# Nanobody substitutions at a helix-and-loop surface of esterase YbfF

This site on esterase YbfF from Flavobacteriales poses a problem of mixed chemistry. Its helices and loops place aromatic and aliphatic side chains among aspartates, amides and basic residues, so a nanobody must cover nonpolar surface while compensating the polar groups it takes out of water. All structures and outcomes described here came from computation, with no experimental measurement.

Target sequence: MKILHSNIIGEFGRDIFIIHGFLGMGDNWKSHANQIAKKNFKVHLIDLRNHGKSFWSDKFNFDLMVDDIYNYASYHNIDRFSLIGHSMGGNISMLFAQKFPDLLEKIIIIDILPKQYKPHHENILKSLKSIDFEKMNTRKDVDIHMSTFIEDERVRQFLLKNLYWINKERLGLKLNINVLFEFKDKLSINLSQDLKFNKPSFFIYGDNSPYVDESDLTMLNLYFSDIEIIKVPFSGHWVHADNPSFFLEKTIKFLN

Starting nanobody: EVQVVESGGGLVQPGGSLRLSCAASGFTFSSTDVDYGWYRQAPGNQHERVAIIYIFGSSFYPDSVKGRFTISRDNAKNTGYLQMNSLKSEDTAVYYCAAYIRGEGIKRYWGQGTQVTVSS

This is the structural model for those sequences.
Amino acid sequence: MKILHSNIIGEFGRDIFIIHGFLGMGDNWKSHANQIAKKNFKVHLIDLRNHGKSFWSDKFNFDLMVDDIYNYASYHNIDRFSLIGHSMGGNISMLFAQKFPDLLEKIIIIDILPKQYKPHHENILKSLKSIDFEKMNTRKDVDIHMSTFIEDERVRQFLLKNLYWINKERLGLKLNINVLFEFKDKLSINLSQDLKFNKPSFFIYGDNSPYVDESDLTMLNLYFSDIEIIKVPFSGHWVHADNPSFFLEKTIKFLN
Amino acid sequence: EVQVVESGGGLVQPGGSLRLSCAASGFTFSSTDVDYGWYRQAPGNQHERVAIIYIFGSSFYPDSVKGRFTISRDNAKNTGYLQMNSLKSEDTAVYYCAAYIRGEGIKRYWGQGTQVTVSS
Repeated sequence: MKILHSNIIGEFGRDIFIIHGFLGMGDNWKSHANQIAKKNFKVHLIDLRNHGKSFWSDKFNFDLMVDDIYNYASYHNIDRFSLIGHSMGGNISMLFAQKFPDLLEKIIIIDILPKQYKPHHENILKSLKSIDFEKMNTRKDVDIHMSTFIEDERVRQFLLKNLYWINKERLGLKLNINVLFEFKDKLSINLSQDLKFNKPSFFIYGDNSPYVDESDLTMLNLYFSDIEIIKVPFSGHWVHADNPSFFLEKTIKFLN
Repeated sequence: EVQVVESGGGLVQPGGSLRLSCAASGFTFSSTDVDYGWYRQAPGNQHERVAIIYIFGSSFYPDSVKGRFTISRDNAKNTGYLQMNSLKSEDTAVYYCAAYIRGEGIKRYWGQGTQVTVSS
């Protein structure tokens, strides 16, 4: 049984698992976890399989990622916790809520709906697969390379956090990029209306996000019986990074 | 074939006790790949977990039964138990044993259930 890696912030209080999005890592959430932990929470910054410091596997799908969260909780002797999931992590969290609802106290879903989305990650994944670490030995070299694929500097900065030193002379990625590339068209989920989740739920999304069409928000009532929906001003898909004070205020209030 | 079969249900007066059993076949409770729990469902309600025991031996209970219910297992008999004390009318439900078995994924196996009725 392989257990996901985490960094845990806070010593006491109710357990919260933060589930990052595709190509992210738990440490993307460190500043947010520090603020949440001050309110008597124990925050687990989880790295999903094939990401961060967690194990690599050729097996990669939502069912297994949901089971990884269960195994993490079982290993750490945690029988009740809340989930905060962003994007792919939000999809994992919603599927977890349907499979293991009795383990959840509350759920927060950030800027993703349980619907079909057009695949849009191919160019990002090509940029990552094409890094030649024998020629690109600094963060700047990798950024210049990635800029030929990805115009948006904020997207590049997010992805560059996956760089690490394999040894003194060679960079690598904290991503199993070949496996993740094969998943590029499989990031959407469907939920079952027969498995409606009845514990407190919070949906928070960016007012400028291309991922959330407000006409689709009513679908959440098909799957959640107790859901609060909040639009965050001046934010896109990375709600927590674009407007962190508003995000933290609303999420901490909901978690208490 | 993996199966769990509950027994020990029945009619009991408020304040009474019952011990439910969960007989396992097709797997062993001593396996490092198995967690197990007890669930209940009253008419018109969703399933409620009333106990879980993880492979490392830790046991957990919701506040509604904490202090009154005790989950255990006897690895030699390959049987799980739920000791229910100080029973209340609100404990009336069908009780299910559930095994969580790790393989290519986690598969959850339920028994057919055993009725517990708490009534004077």

Numbering runs sequentially along each chain and follows no antibody scheme. Every substitution was made in the binder, on the running best.

## 1. R108→Q

In CDR3, R108 hydrogen-bonded to the backbone of target K99. It was changed to glutamine, and the predicted outcome was improved binding. Q108 kept that bond, suggesting that a neutral donor sufficed, although the contacts did not explain the gain. The substitution was carried forward.

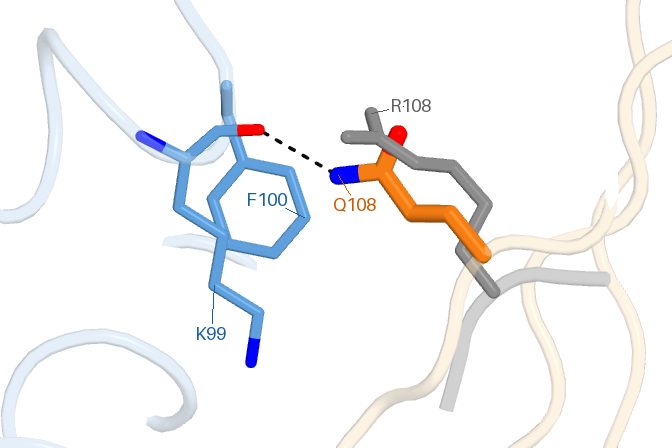
R108→Q beside target K99 and F100, with the old side chain gray, the new one orange and target residues blue. Dashes in these pictures mark polar contacts in a single prediction; only those that persist from model to model count as bonds in the text.

## 2. D33→N and G105→Y

D33 in CDR1 had no steady target contact, and G105 in CDR3 only grazed target D67. The variant's affinity was estimated to be higher than that of the running best. N33 still lacked a partner, while Y105 hydrogen-bonded to target N61 and lay against D63 and L64. The added surface may have helped, but neither substitution was tested alone. Both were kept.

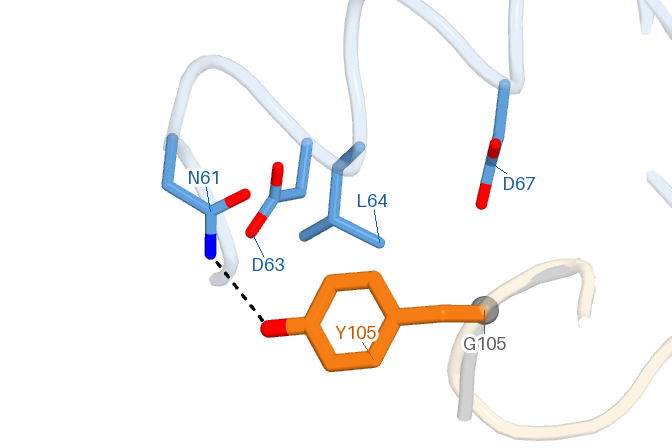
G105→Y with target N61, D63, L64 and D67.

## 3. D35→I and Y54→T

D35 in CDR1 touched and hydrogen-bonded to target Y70. Y54 in CDR2 covered target S74, N77, I78 and D79 and bonded to the I78 backbone. Given both substitutions, the binder was expected to bind far worse, and neither was kept. No reliable pose emerged. Removing a hydrogen-bond acceptor and a large ring together plausibly undermined the fit.

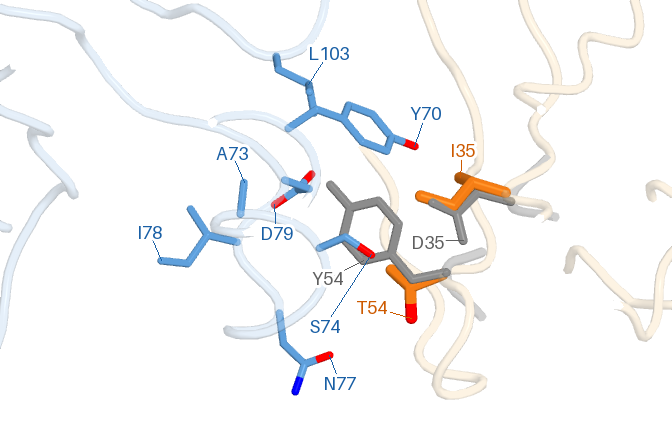
D35→I and Y54→T laid onto the earlier pose, near target Y70, S74 and N77 to D79.

## 4. I52→H and F60→E

In CDR2, I52 brushed target Y70 and D79, while F60 rested on target N77 and D79. Following these substitutions, the modelled complex showed greatly impaired binding, and the pair was dropped. H52 scarcely reached target Y70, and E60 put a negative charge beside target D79. Binder S58 also lost its bond to target N77. Repulsion was a likely contributor, though histidine may have shared the blame.

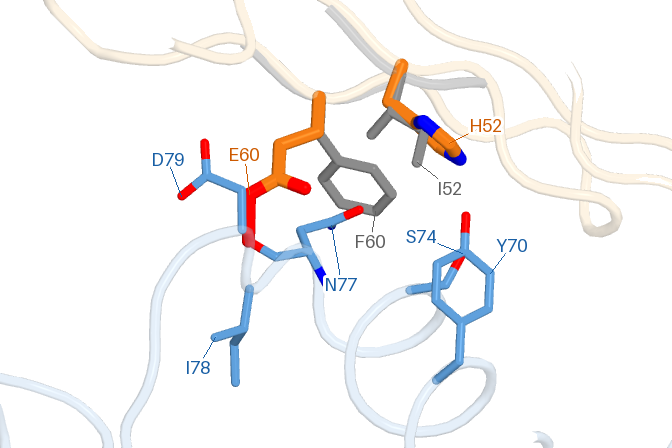
I52→H and F60→E near target Y70, N77 and D79, with the old binder laid onto the new pose.

## 5. R102→I

R102 in CDR3 lay against target M1 and hydrogen-bonded to N71 and S74. In the isoleucine variant, the binder's predicted hold was much weaker. I102 only skimmed the target, and a new salt bridge from binder E104 to target K59 did not compensate. The position probably needed arginine's reach and donor groups, and R102 stayed.

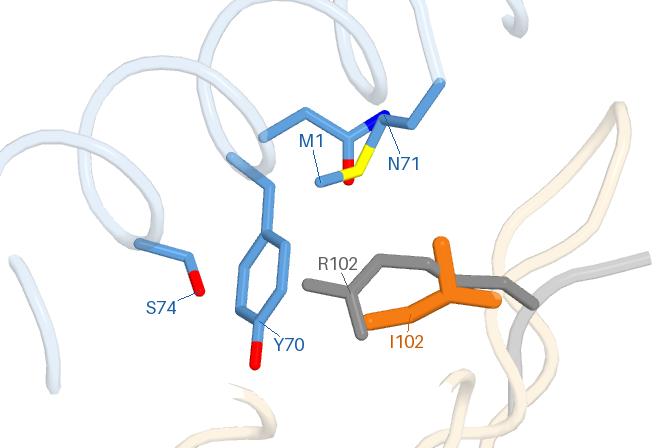
R102→I with target M1, Y70, N71 and S74.

## 6. Y54→A

Y54 spanned target S74 and the N77 to D79 loop, bonding to the I78 backbone. Versus the running best, the alanine variant was computed to bind far worse, and it was discarded. A54 made only marginal contact with target S74, and binder R102 lost its bond to that serine. A methyl group was probably too small to fill the space and support neighboring contacts.

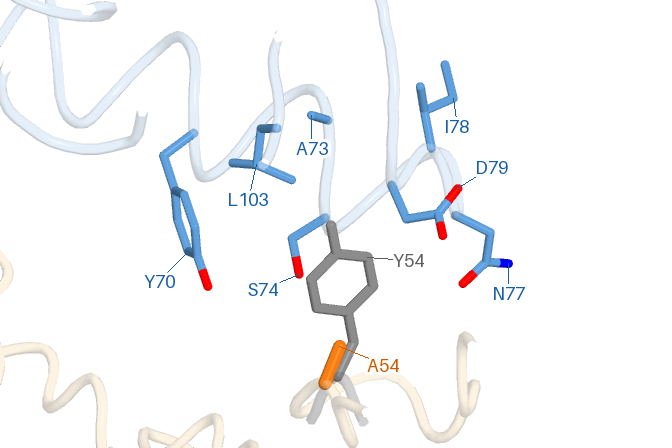
Y54→A with target A73, S74 and N77 to D79.

## 7. F60→H

F60, which leaned on target N77 and D79, was changed to histidine. The predicted outcome was essentially no change in binding. H60 covered the same residues, suggesting that a smaller, more polar ring could do the same job. The running best retained phenylalanine.

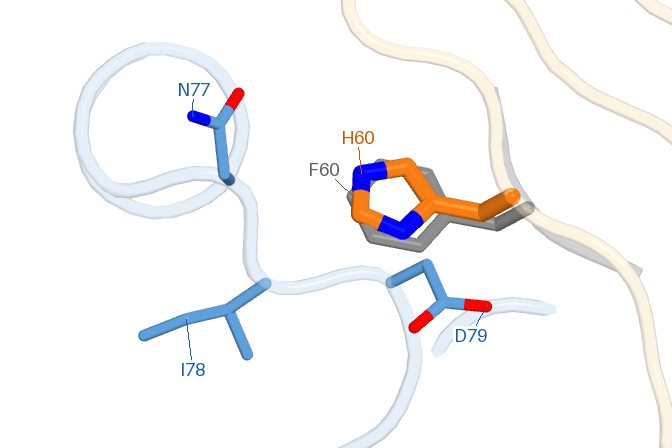
F60→H with target N77, I78 and D79.

## 8. F56→L

F56 in CDR2 contacted target M1, S74 and Y75. The leucine variant's affinity was estimated to be close to that of the running best. L56 made no lasting contact, so the ring's packing apparently contributed little. The substitution was not adopted.

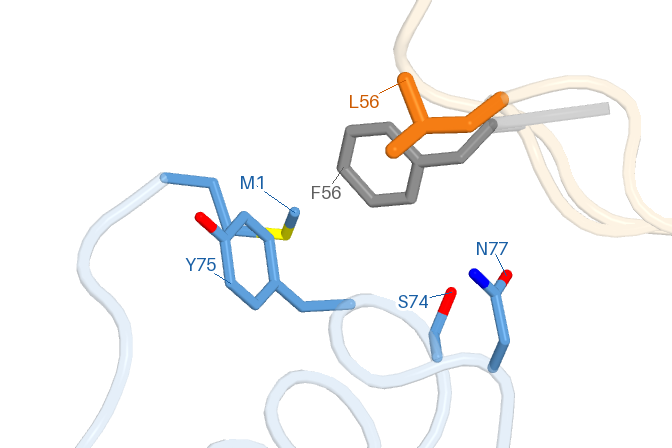
F56→L with target M1, S74, Y75 and N77.

## 9. D35→S and Y54→F

D35 hydrogen-bonded to target Y70, while Y54 lay across target S74 and the adjoining loop, bonded to the I78 backbone. With serine and phenylalanine in their places, the binder was expected to bind much worse, and both were rejected. The variant could not be placed confidently, so contacts offered no explanation. Either the lost carboxylate or the lost tyrosine hydroxyl could have mattered.

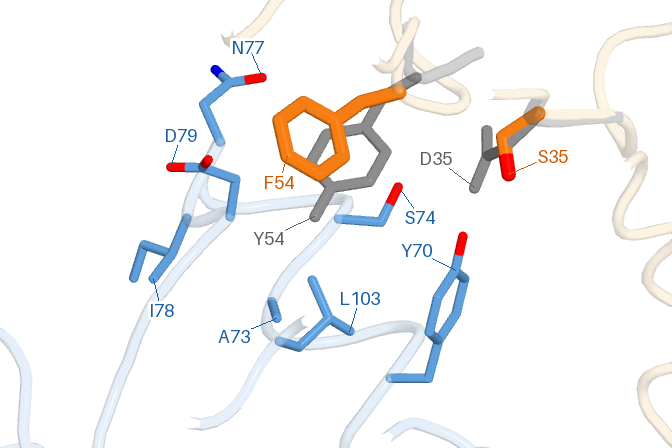
D35→S and Y54→F laid onto the earlier pose, near target Y70, S74 and I78.

## 10. F56→K and Y100→R

F56 touched target M1, S74 and Y75, and binder Y100 in CDR3 sat against target Y70 and F100. Following both substitutions, the modelled complex showed improved binding. K56 had no steady partner. R100 preserved the packing and added a salt bridge to target D102, which also gained a hydrogen bond from binder Y39 and a salt bridge from binder R49. Better pairing of this aspartate was a plausible cause, although R100 was not tested alone. Both substitutions were carried forward.

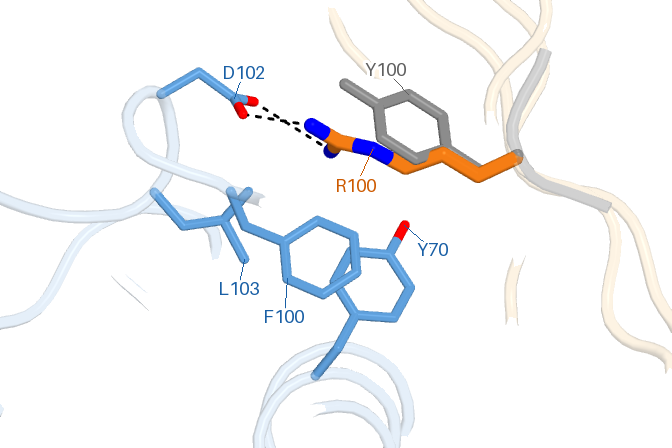
Y100→R with target Y70, F100, D102 and L103.

## 11. Y54→F and Y105→G

Y54 bonded to the target I78 backbone and covered its neighbors, while Y105 engaged target N61, D63 and L64. In this variant, the binder's predicted hold was about unchanged, and the running best stood. F54 kept the packing without the hydrogen bond, G105 made only glancing contact, and binder K56 reached target Y75. Neither tyrosine appeared essential here, which cast suspicion on D35→S in step 9.

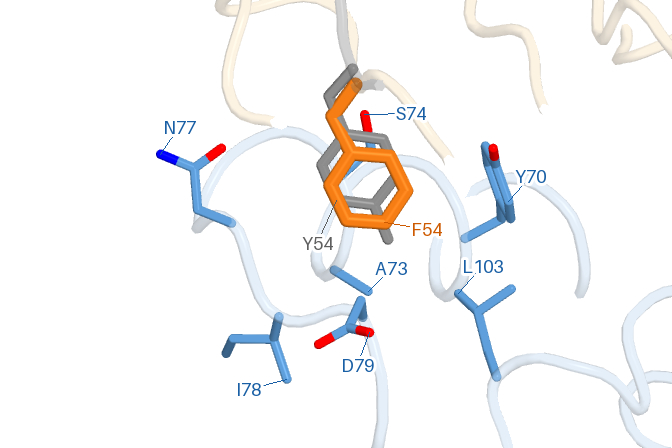
Y54→F with target S74, N77, I78 and D79.

## 12. Y54→I and Y105→I

The same tyrosines, Y54 on target S74 and N77 to D79 and Y105 on target N61, D63 and L64, became isoleucines. Versus the running best, the variant was computed to bind about equally well, and it was not adopted. I54 packed only against target S74, I105 hardly engaged, and binder K56 bonded to the target Y75 backbone. Nonpolar bulk may have sufficed at position 54, although alanine had been tested in an earlier background.

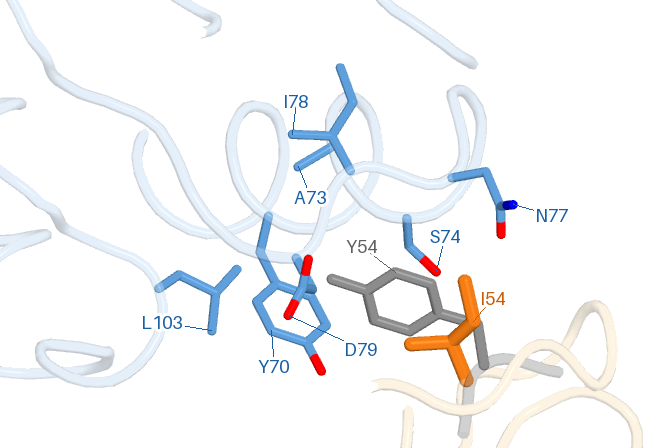
Y54→I with target A73, S74 and N77 to D79.

## 13. Y105→W and I106→H

Y105 contacted target N61, D63 and L64. Its CDR3 neighbor I106 made backbone hydrogen bonds with target D67 and K99 and nestled against target D67, Y70 and F100. Both were replaced, and the predicted outcome was a steep decline, so neither change was kept. No trustworthy pose resulted. Histidine may have suited the aromatic patch poorly, or tryptophan may have been too large.

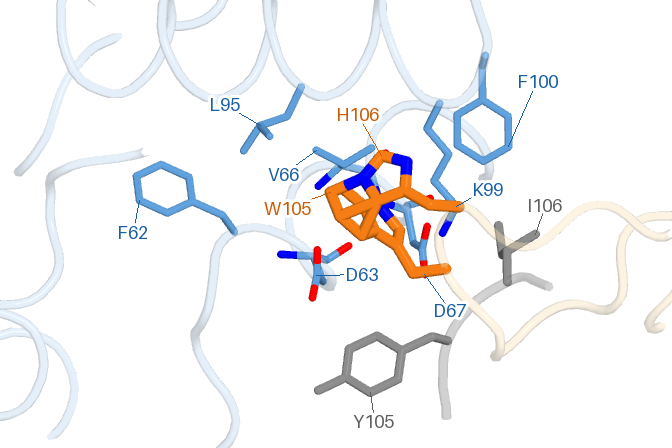
Y105→W and I106→H laid onto the earlier pose, near target D63, D67, K99 and F100.

## 14. F60→W and R102→Y

F60 covered target N77 and D79, while R102 touched target M1 and bonded to N71 and S74. The variant's affinity was estimated to be far below that of the running best, and it was set aside. Its pose was uncertain. Losing arginine was a likely cause, given step 5, but crowding by tryptophan could not be excluded.

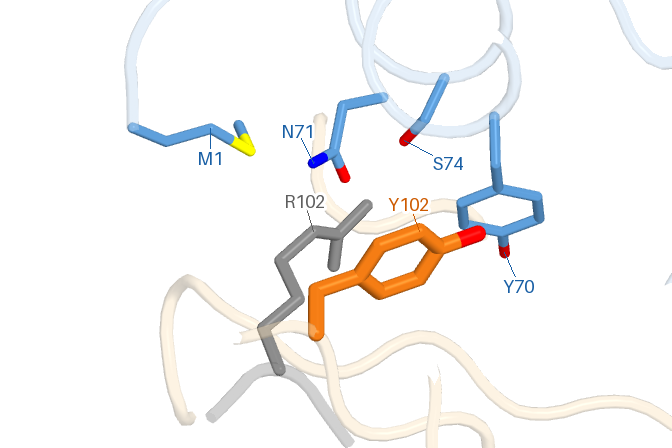
R102→Y laid onto the earlier pose, near target M1, Y70, N71 and S74.

## 15. D35→E

D35 hydrogen-bonded to target Y70 and S74 and also packed against Y70. Given glutamate, the binder was expected to bind far worse, so aspartate stayed. E35 kept only the bond to Y70, and binder R49 lost contacts with target D79 and D102. Since charge was conserved, the extra methylene probably misplaced the carboxylate.

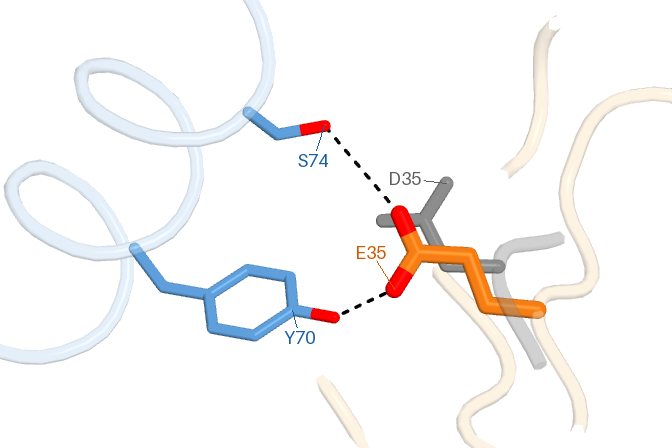
D35→E with target Y70 and S74.

## The overall best design and what the target favored

The best design came from step 10 and carried D33→N, F56→K, Y100→R, G105→Y and R108→Q. It was predicted to bind far better than the start, with a confidently modelled interface.

Final sequence: EVQVVESGGGLVQPGGSLRLSCAASGFTFSSTNVDYGWYRQAPGNQHERVAIIYIKGSSFYPDSVKGRFTISRDNAKNTGYLQMNSLKSEDTAVYYCAARIRGEYIKQYWGQGTQVTVSS

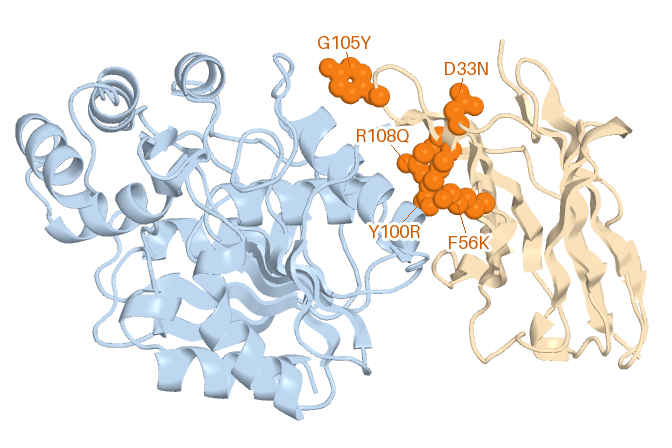
The final complex, with the target pale blue, the binder pale orange and side chains that differ from the start as orange spheres.

The predictions favored precise polar contacts along the target helix bearing Y70, N71 and S74, supplied by a short aspartate at binder position 35 and a long arginine at 102. Binder position 54 appeared to need bulk, with phenylalanine or isoleucine tolerated in paired substitutions, and position 60 accepted a modest ring over target N77 and D79.

On less isolated evidence, the predictions favored binder R100 joining framework Y39 and R49 around target D102, and binder I106 against target Y70 and F100. Glutamine was preferred to arginine at binder position 108, while 56 and 105 looked permissive. The results argued against lengthening D35 or removing its carboxylate, replacing R102 with a hydrophobe, or shrinking Y54 to alanine. More tentatively, they discouraged placing an acid beside target D79 or combining W105 with H106.